Target, a Zn-ribbon domain-containing OB-fold protein from Halobacteria: MAEPVITETPEGVPRVERTAKRFYDGLEEGVIWGTHCNDCEEHSFPPMTACRSCGSRDIEFTEMSGRGSLQYYSSTMLPSYRFRDEDRMAYGMVQLDEGPYFFTKIEGVDFSSPEAIQEGNEELPVDVVGKPEEVGGSTILVFEVEE

Starting design, a 74-residue minibinder: DLLERLLERFEPRRSFLEKLGKEHDSKKIREARERIKELYERAKQAKTKEEFELLEFEAQQIVSNAANDFLKKQ

Backbone model:
């Protein structure tokens, strides 16, 4: 069994911590980092420590376009007691133009009722654009329906 | 208080995997749900924002991989 970070010199620390830091630091600077596999040419998102498709470790960080299409969305019908009124949110699955799927908060959709969500989903997919946004005290990648 | 707000971001991912598991009964989906449960339990014990973000990042990877395996593409 091979370990994913066997060849890392100055440390033996798993690469996932460095990858996560790069991702979140990038969001704060307005850059959306993913990874590109040099062996099979597929992208992975969020960025990964090995290619999700072929397992290659010959991967590099690449700037993602931030564009994609919304494939599905929903919301909680009963929000957490801590976030009851102002924190109702839509969440959904975006397929990035580069191919990978990514699940996150969605803005610009109607989630006011189960009927609105059903009708909105029947009109998908729709174009979305990613942006960094502070949610719950940290910056995450959110997608908003493009008008 | 901050960590409690961050923990709420795990629930939509769990809910999505439950939905996907109802549509696709597979070992991979069941394993993804168990992994998310493990990450959530660890996230409840996180002491820093950075520790929580790493756990959420791993959860995002799991959900993305499940979606890539089981959603149809055109």

The target site combines a helical patch around Val16 and Tyr24, strands bearing Tyr91, Met93, Tyr101 and Phe103, and loops around Pro47, Ser80 and Gly136. The binder meets it with helices 1 and 3. All structures and changes in binding described here are computed, and none has been checked by experiment.

Each step mutates the working design, the best binder so far, and is compared with it. Below, residues belong to the binder unless marked as the target's.

Problem: How would you describe the impact of p.Leu2Met on binding?

Solution: Negligible, the prediction says. In the binder's opening loop, methionine rests against target Gly137 just as leucine does. One flexible hydrophobic side chain seems to serve as well as the other, and Leu2 stays.

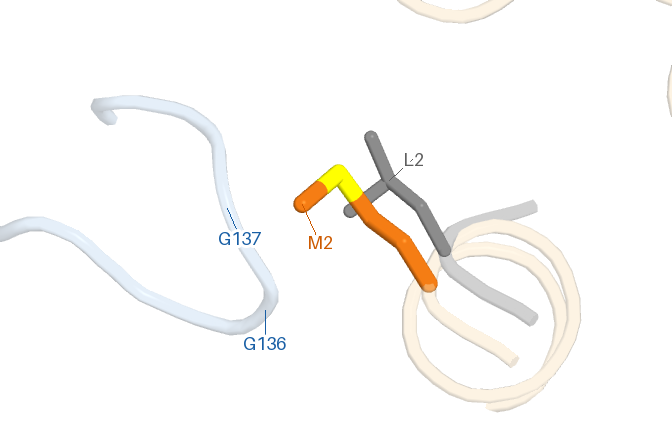
p.Leu2Met beside target Gly136 and Gly137, with the old side chain gray, the new one orange and target residues blue. Dashes in these pictures mark polar contacts in a single prediction; a bond that most other predictions lack is treated as absent in the text.

Problem: Is the effect of p.Glu58Val on interface affinity enhancing, neutral or detrimental?

Solution: Neutral, as modelled. Either side chain at this helix 3 position only grazes target Val16, so removing the charge probably matters little. Glu58 stays.

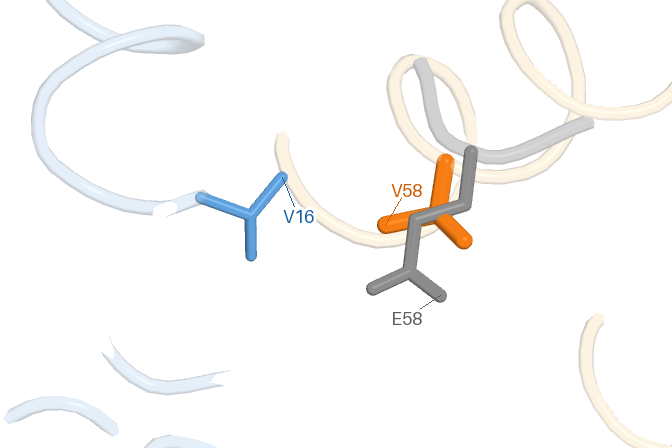
p.Glu58Val near target Val16.

Problem: Would p.Pro12Gln, p.Lys49Arg, p.Phe57Asn and p.Glu58Phe together hurt how the binder sticks?

Solution: Yes, they are predicted to hurt. Phe57 fills a largely hydrophobic pocket lined by target Val16, Thr19, Ala20, Phe23, Tyr24, Pro46 and Pro47. The small, polar asparagine hydrogen-bonds to target Tyr24 but leaves most of that lining behind, a plausible cause of the decline. Phe58 reaches target Val16, Gln12 gains a hydrogen bond to target Tyr91 but leaves target Phe103, and Arg49 loses target Ser138. The binder also shifts position. The set is dropped.

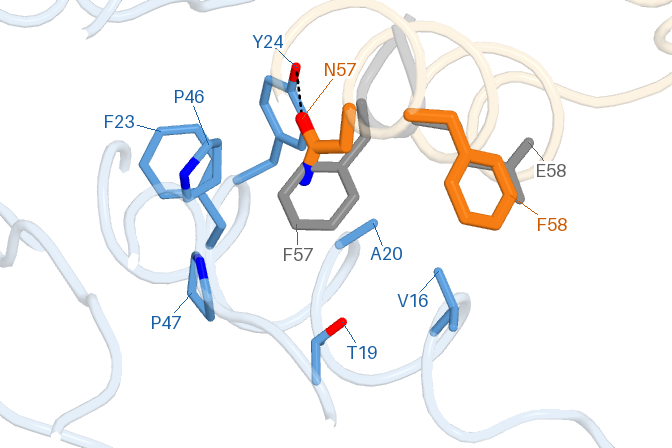
p.Phe57Asn and p.Glu58Phe with target Val16, Phe23, Tyr24, Pro46 and Pro47.

Problem: What impact does p.Leu2Thr have on binding?

Solution: Next to none is expected. The shorter threonine gives up target Gly137 and just brushes target Gly136, suggesting that this loop contact contributes little. Leu2 remains.

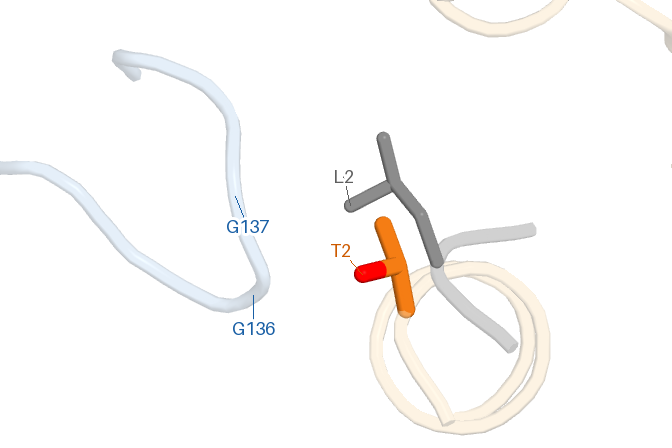
p.Leu2Thr beside target Gly136 and Gly137.

Problem: How would you classify the effect of p.Arg9His on affinity?

Solution: Enhancing, by prediction. From helix 1, arginine hydrogen-bonds to target Ser138 and the backbone of target Val135. Histidine instead lies against target Met89 and Tyr91 and hydrogen-bonds to that tyrosine. A compact ring with polar nitrogens can supply both packing and bonding, which may be why it suits this spot. Pro12 also gains contact with target Thr76. His9 enters the working design.

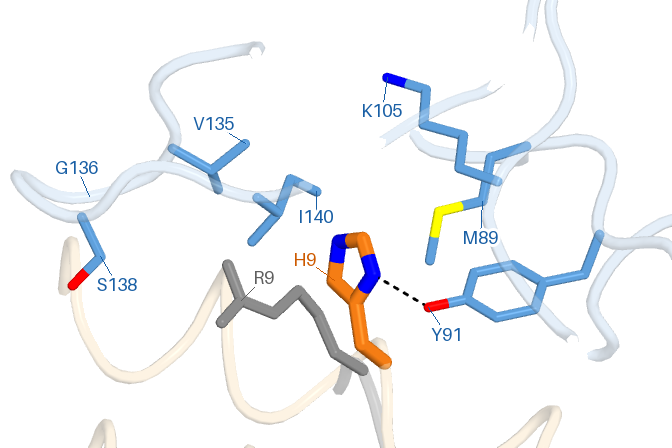
p.Arg9His among target Met89, Tyr91, Val135 and Ser138.

Problem: Would p.Asn68Gln weaken the binder's hold?

Solution: Yes, it is predicted to hurt badly. Asn68, late in helix 3, touches target Arg52 and Tyr101 and hydrogen-bonds to the tyrosine's backbone. Glutamine, a carbon longer, bonds to the arginine instead. Across the interface, His9 loses its hold on target Tyr91, so the extra length may disturb how the whole binder sits. Asn68 stays.

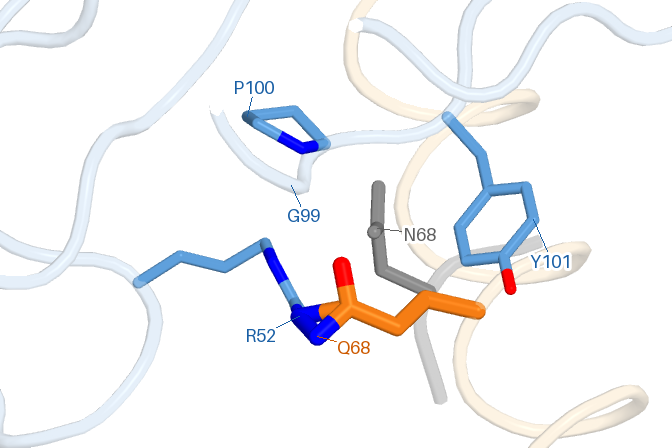
p.Asn68Gln with target Arg52 and Tyr101.

Problem: How would you describe the joint impact of p.Leu6Phe, p.Phe16Ile, p.Glu56Lys and p.Glu58Asp?

Solution: Strongly negative, in the model. On helix 1, Phe6 loses leucine's contact with target Val135, while Ile16 keeps target Phe103 but exchanges target Met93 for Tyr72. On helix 3, Lys56 reaches target Tyr24 and Ile140, and Asp58 remains peripheral. Reshaping helix 1's hydrophobic face may be costly, though no single mutation can be blamed. None is kept.

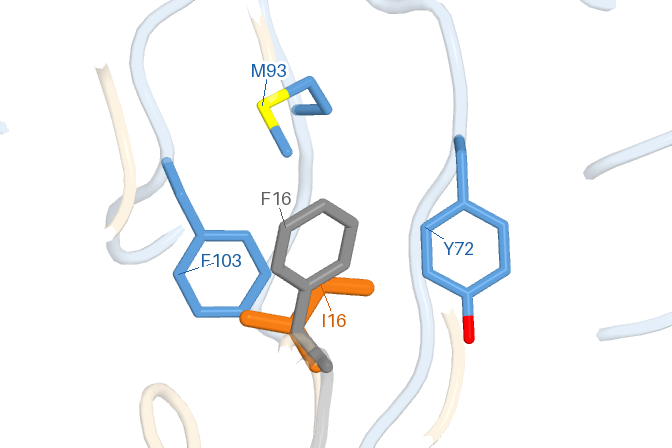
p.Phe16Ile with target Tyr72, Met93 and Phe103.

Problem: Are p.Pro12Leu, p.Ala67Ser and p.Asp69Gln together enhancing, neutral or detrimental?

Solution: Highly detrimental to predicted affinity. Leu12 keeps target Thr76 and Tyr91 but loses proline's contact with target Phe103. Polar Ser67 scarcely reaches the hydrophobic target Met93, against which alanine sits, and uncharged Gln69 forfeits aspartate's salt bridge with target Arg52. Any of these losses could contribute, and the working design is unchanged.

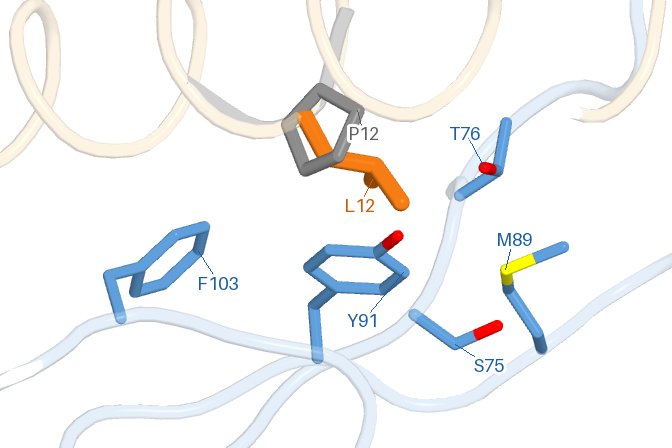
p.Pro12Leu with target Thr76, Tyr91 and Phe103.

Problem: Would p.Glu8Lys hurt how the binder sticks?

Solution: No, no real effect is predicted. Glu8 on helix 1 touches target Phe83 and lies near the like-charged target Asp87. Lysine forms a salt bridge with that aspartate but leaves the phenylalanine. The changes may cancel, or the charge pair may be worth little in water. Glu8 stays.

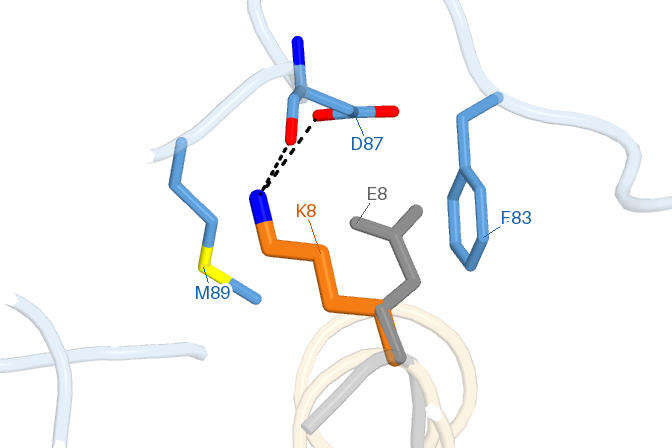
p.Glu8Lys with target Phe83 and Asp87.

Problem: What is the impact of p.Asn68Asp on binding?

Solution: Sharply negative, as computed. Aspartate matches asparagine in size but lacks its hydrogen-donating amide. It still touches target Tyr101, yet loses the backbone hydrogen bond and, despite its negative charge, the contact with target Arg52. His9 also leaves target Met89. A charge may fit poorly against this stretch of backbone, and the mutation is dropped.

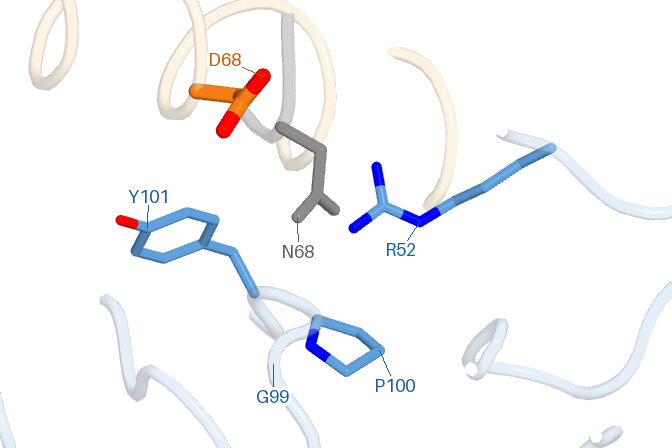
p.Asn68Asp with target Arg52 and Tyr101.

Problem: How would you classify the combined effect of p.Glu8Asp, p.Glu53Gln and p.Ala67Ile?

Solution: Enhancing, according to the prediction. The shorter Asp8 moves away from target Asp87 to lie along target Leu78, Pro79 and Ser80, hydrogen-bonding to the serine's side chain and backbone. Gln53 sheds a charge while keeping its contact with target Tyr24 and its bond to target Ser138. Ile67 extends alanine's reach from target Met93 to target Tyr101 and Phe103, a natural match for a larger hydrophobic group. The credit cannot be divided, and all three join the working design.

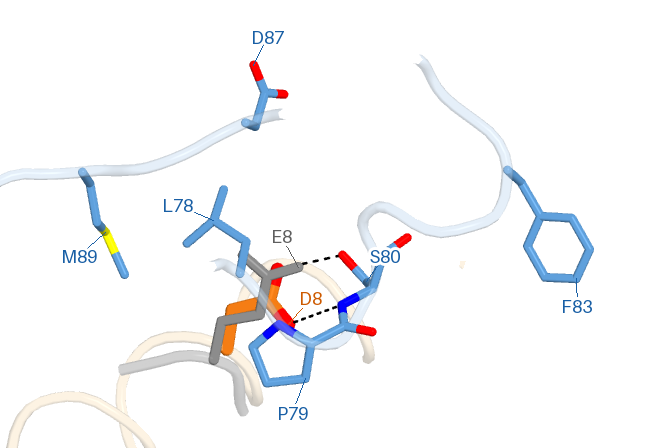
p.Glu8Asp with target Leu78, Pro79, Ser80, Phe83 and Asp87.

Problem: Would p.Glu11Gln, p.Gln53Glu and p.Ile67Met together loosen the binder's grip?

Solution: Yes, a large loss is predicted. Gln11 touches target Pro79 as glutamate does, Glu53 still bonds to target Ser138, and Met67 adds target Phe102 to isoleucine's partners. These contacts do not explain the result, although methionine's flexibility or the restored charge at 53 might play a part. The set is discarded.

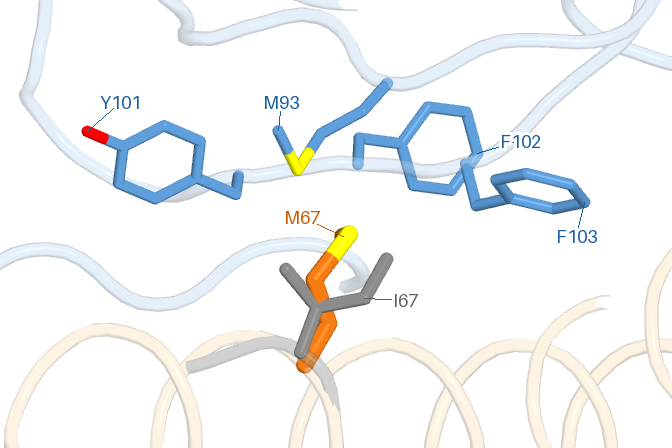
p.Ile67Met with target Met93, Tyr101, Phe102 and Phe103.

Problem: How would you describe the impact of p.Glu4Asp?

Solution: Negligible, by prediction. Both acids sit near the start of helix 1 and only skim target Ser80, so shortening the side chain changes little. Glu4 stays.

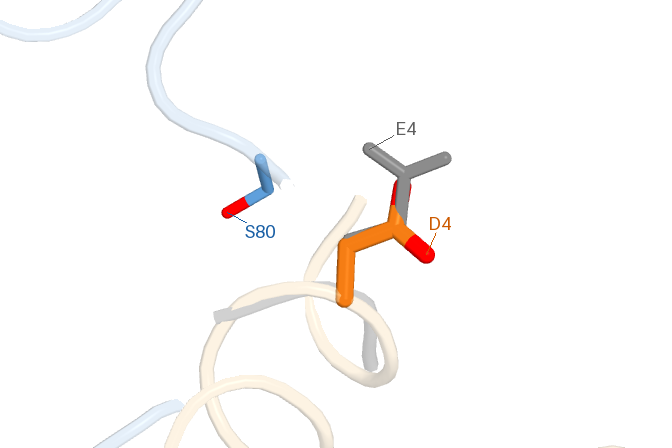
p.Glu4Asp near target Ser80.

Problem: Are p.His9Met, p.Arg13Val and p.Gln61Phe together enhancing, neutral or detrimental to affinity?

Solution: Severely detrimental, in the model. Met9 still touches target Tyr91 but loses the hydrogen bond and target Met89. Phe61 keeps target Met48 while giving up target Pro46 and glutamine's bond to the backbone of target Pro47. Val13 makes firmer contact with target Phe103. Trading well-placed polar groups for hydrophobic ones plausibly outweighs that gain, and none is kept.

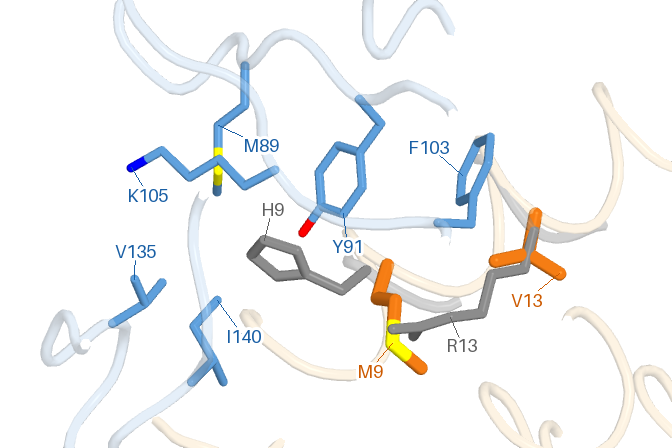
p.His9Met and p.Arg13Val with target Met89, Tyr91 and Phe103.

Problem: Would p.Arg35Leu, p.Arg42Gln, p.Glu58Leu and p.Asn68Ser together hurt binding?

Solution: No, they are predicted to help. Positions 35 and 42, on helix 2, have no lasting target contact before or after, and Leu58 only grazes target Val16, as glutamate does. Ser68 loses the bond to target Tyr101 and hardly reaches target Arg52, so the contacts leave the gain unexplained. Evidently the bond is dispensable in this combination, and its loss may not be the whole story behind Gln68 and Asp68. Perhaps a small, uncharged residue simply fits more easily. All four are carried forward.

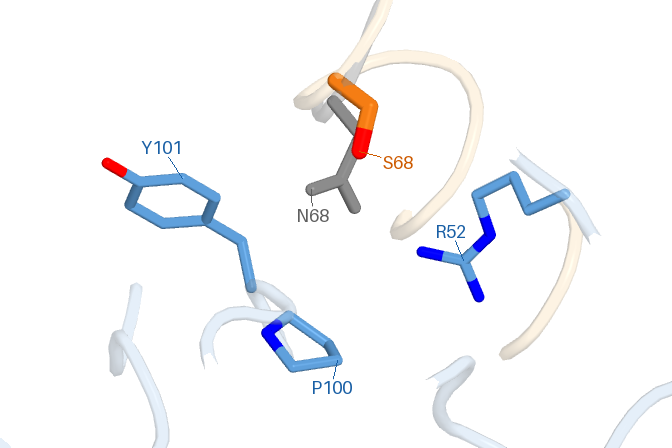
p.Asn68Ser with target Arg52, Pro100 and Tyr101.

Problem: What impact does p.Arg5Phe have on binding?

Solution: A negative one, the model indicates. Arg5 on helix 1 lies against target Phe83, whereas phenylalanine turns to target Val135, Gly136 and Ser138. Glu56 also loses a hydrogen bond to target Tyr24. Arginine may better suit a loop that also carries the acidic target Asp85 and Asp87, and it stays.

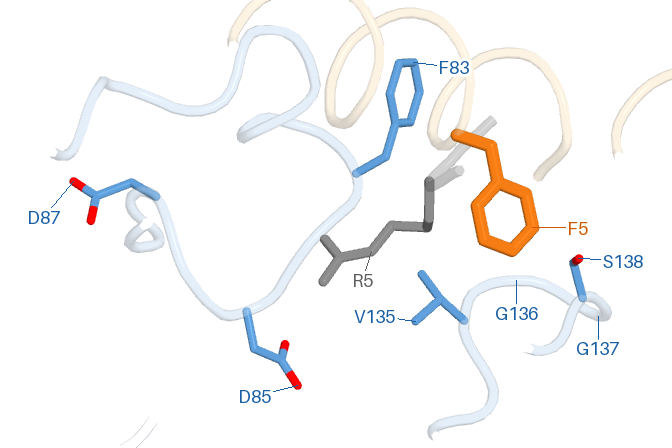
p.Arg5Phe with target Phe83, Asp85, Asp87, Val135, Gly136 and Ser138.

Problem: How would you classify the effect of p.His9Ile on affinity?

Solution: Detrimental, as predicted. Branched, nonpolar isoleucine makes no stable target contact, losing target Met89 and both the packing and the hydrogen bond with target Tyr91. This single mutation supports the idea that histidine's shape and polarity matter here. His9 stays.

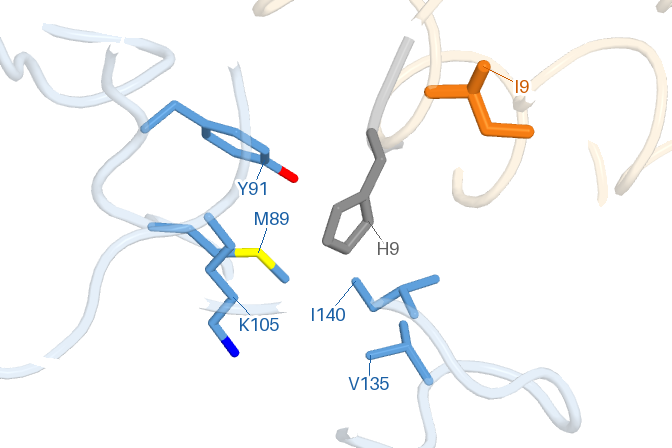
p.His9Ile with target Met89 and Tyr91.

Problem: Would p.Glu4Leu, p.Gln53Met and p.Gln60Glu together hurt how the binder sticks?

Solution: Yes, they are expected to hurt greatly. Leu4 remains at the fringe. Met53 still touches target Tyr24 and Ser138 but no longer hydrogen-bonds to either. Glu60 keeps target Phe102 yet loses glutamine's bond to target Tyr24. Glu56 loses its bond to that tyrosine too, and Lys49 its salt bridge with target Glu28. The collapse of this polar network is a likely cause, and the set is dropped.

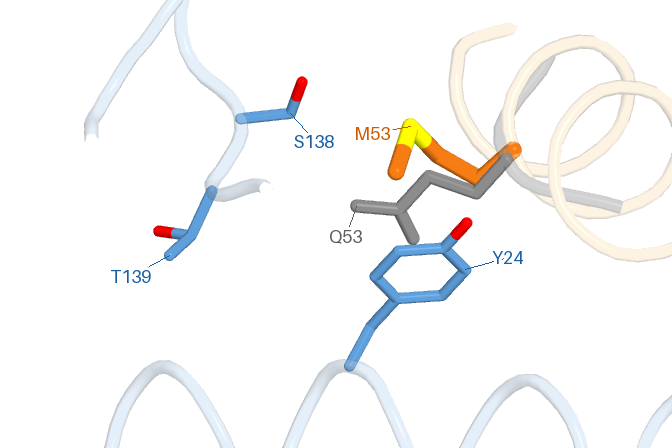
p.Gln53Met with target Tyr24, Ser138 and Thr139.

Problem: How would you describe the joint impact of p.Leu2Phe, p.Glu4Lys and p.Leu71Met?

Solution: Negligible, in the prediction. Phe2 adds target Gly137 to leucine's contact with target Gly136, Lys4 settles against target Ser80, and Met71 touches target Tyr101 as leucine does. These positions at the ends of the interface appear tolerant, and the working design stands.

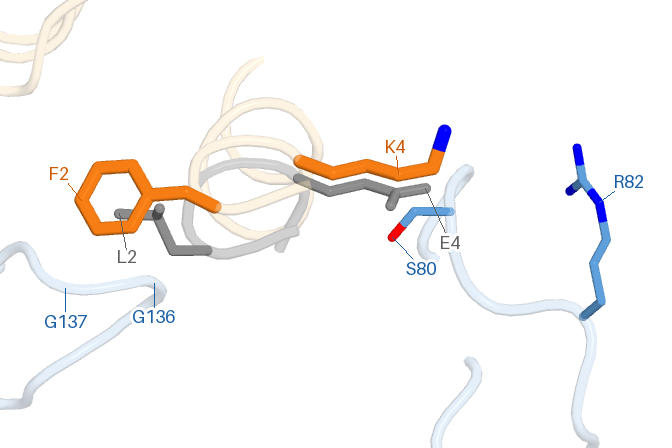
p.Leu2Phe and p.Glu4Lys with target Ser80, Arg82, Gly136 and Gly137.

The best design overall emerges from step 15, with a confidently modelled interface and far better predicted binding than the start. It carries p.Glu8Asp, p.Arg9His, p.Arg35Leu, p.Arg42Gln, p.Glu53Gln, p.Glu58Leu, p.Ala67Ile and p.Asn68Ser.

Final design: DLLERLLDHFEPRRSFLEKLGKEHDSKKIREARELIKELYEQAKQAKTKEEFQLLEFLAQQIVSNAISDFLKKQ

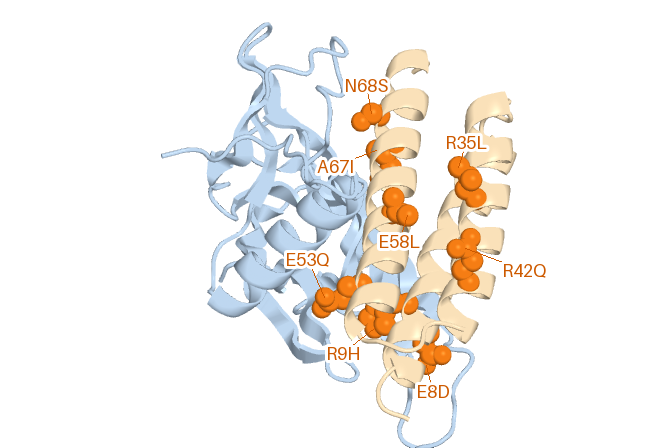
The whole final complex, with the target pale blue, the binder pale orange and side chains that differ from the start as orange spheres.

For this target, the predictions favor hydrophobic anchors bordered by well-placed hydrogen bonds. On helix 1, single mutations give the clearest support to histidine at 9, against target Met89 and Tyr91, and arginine at 5, against target Phe83. The best design also has a short acid at 8 for target Ser80, proline at 12 by target Tyr91, and an aromatic ring at 16 by target Tyr72 and Phe103.

On helix 3, the predictions favor a large aromatic at 57 in the pocket around target Phe23 and Pro46, and a branched hydrophobic residue at 67 against target Met93 and Tyr101. Glutamines at 53, 60 and 61 supply bonds to target Ser138, Tyr24 and the Pro47 backbone, and 68 appears to prefer a small, uncharged polar residue. These preferences rest largely on grouped mutations, so they are less certain.

The modelled results argue against glutamine or aspartate at 68, isoleucine at 9, phenylalanine at 5 and, more tentatively, hydrophobic replacements for the bonding glutamines. Positions 2, 4, 58 and 71 look forgiving, and an added contact or salt bridge does not by itself promise better predicted binding.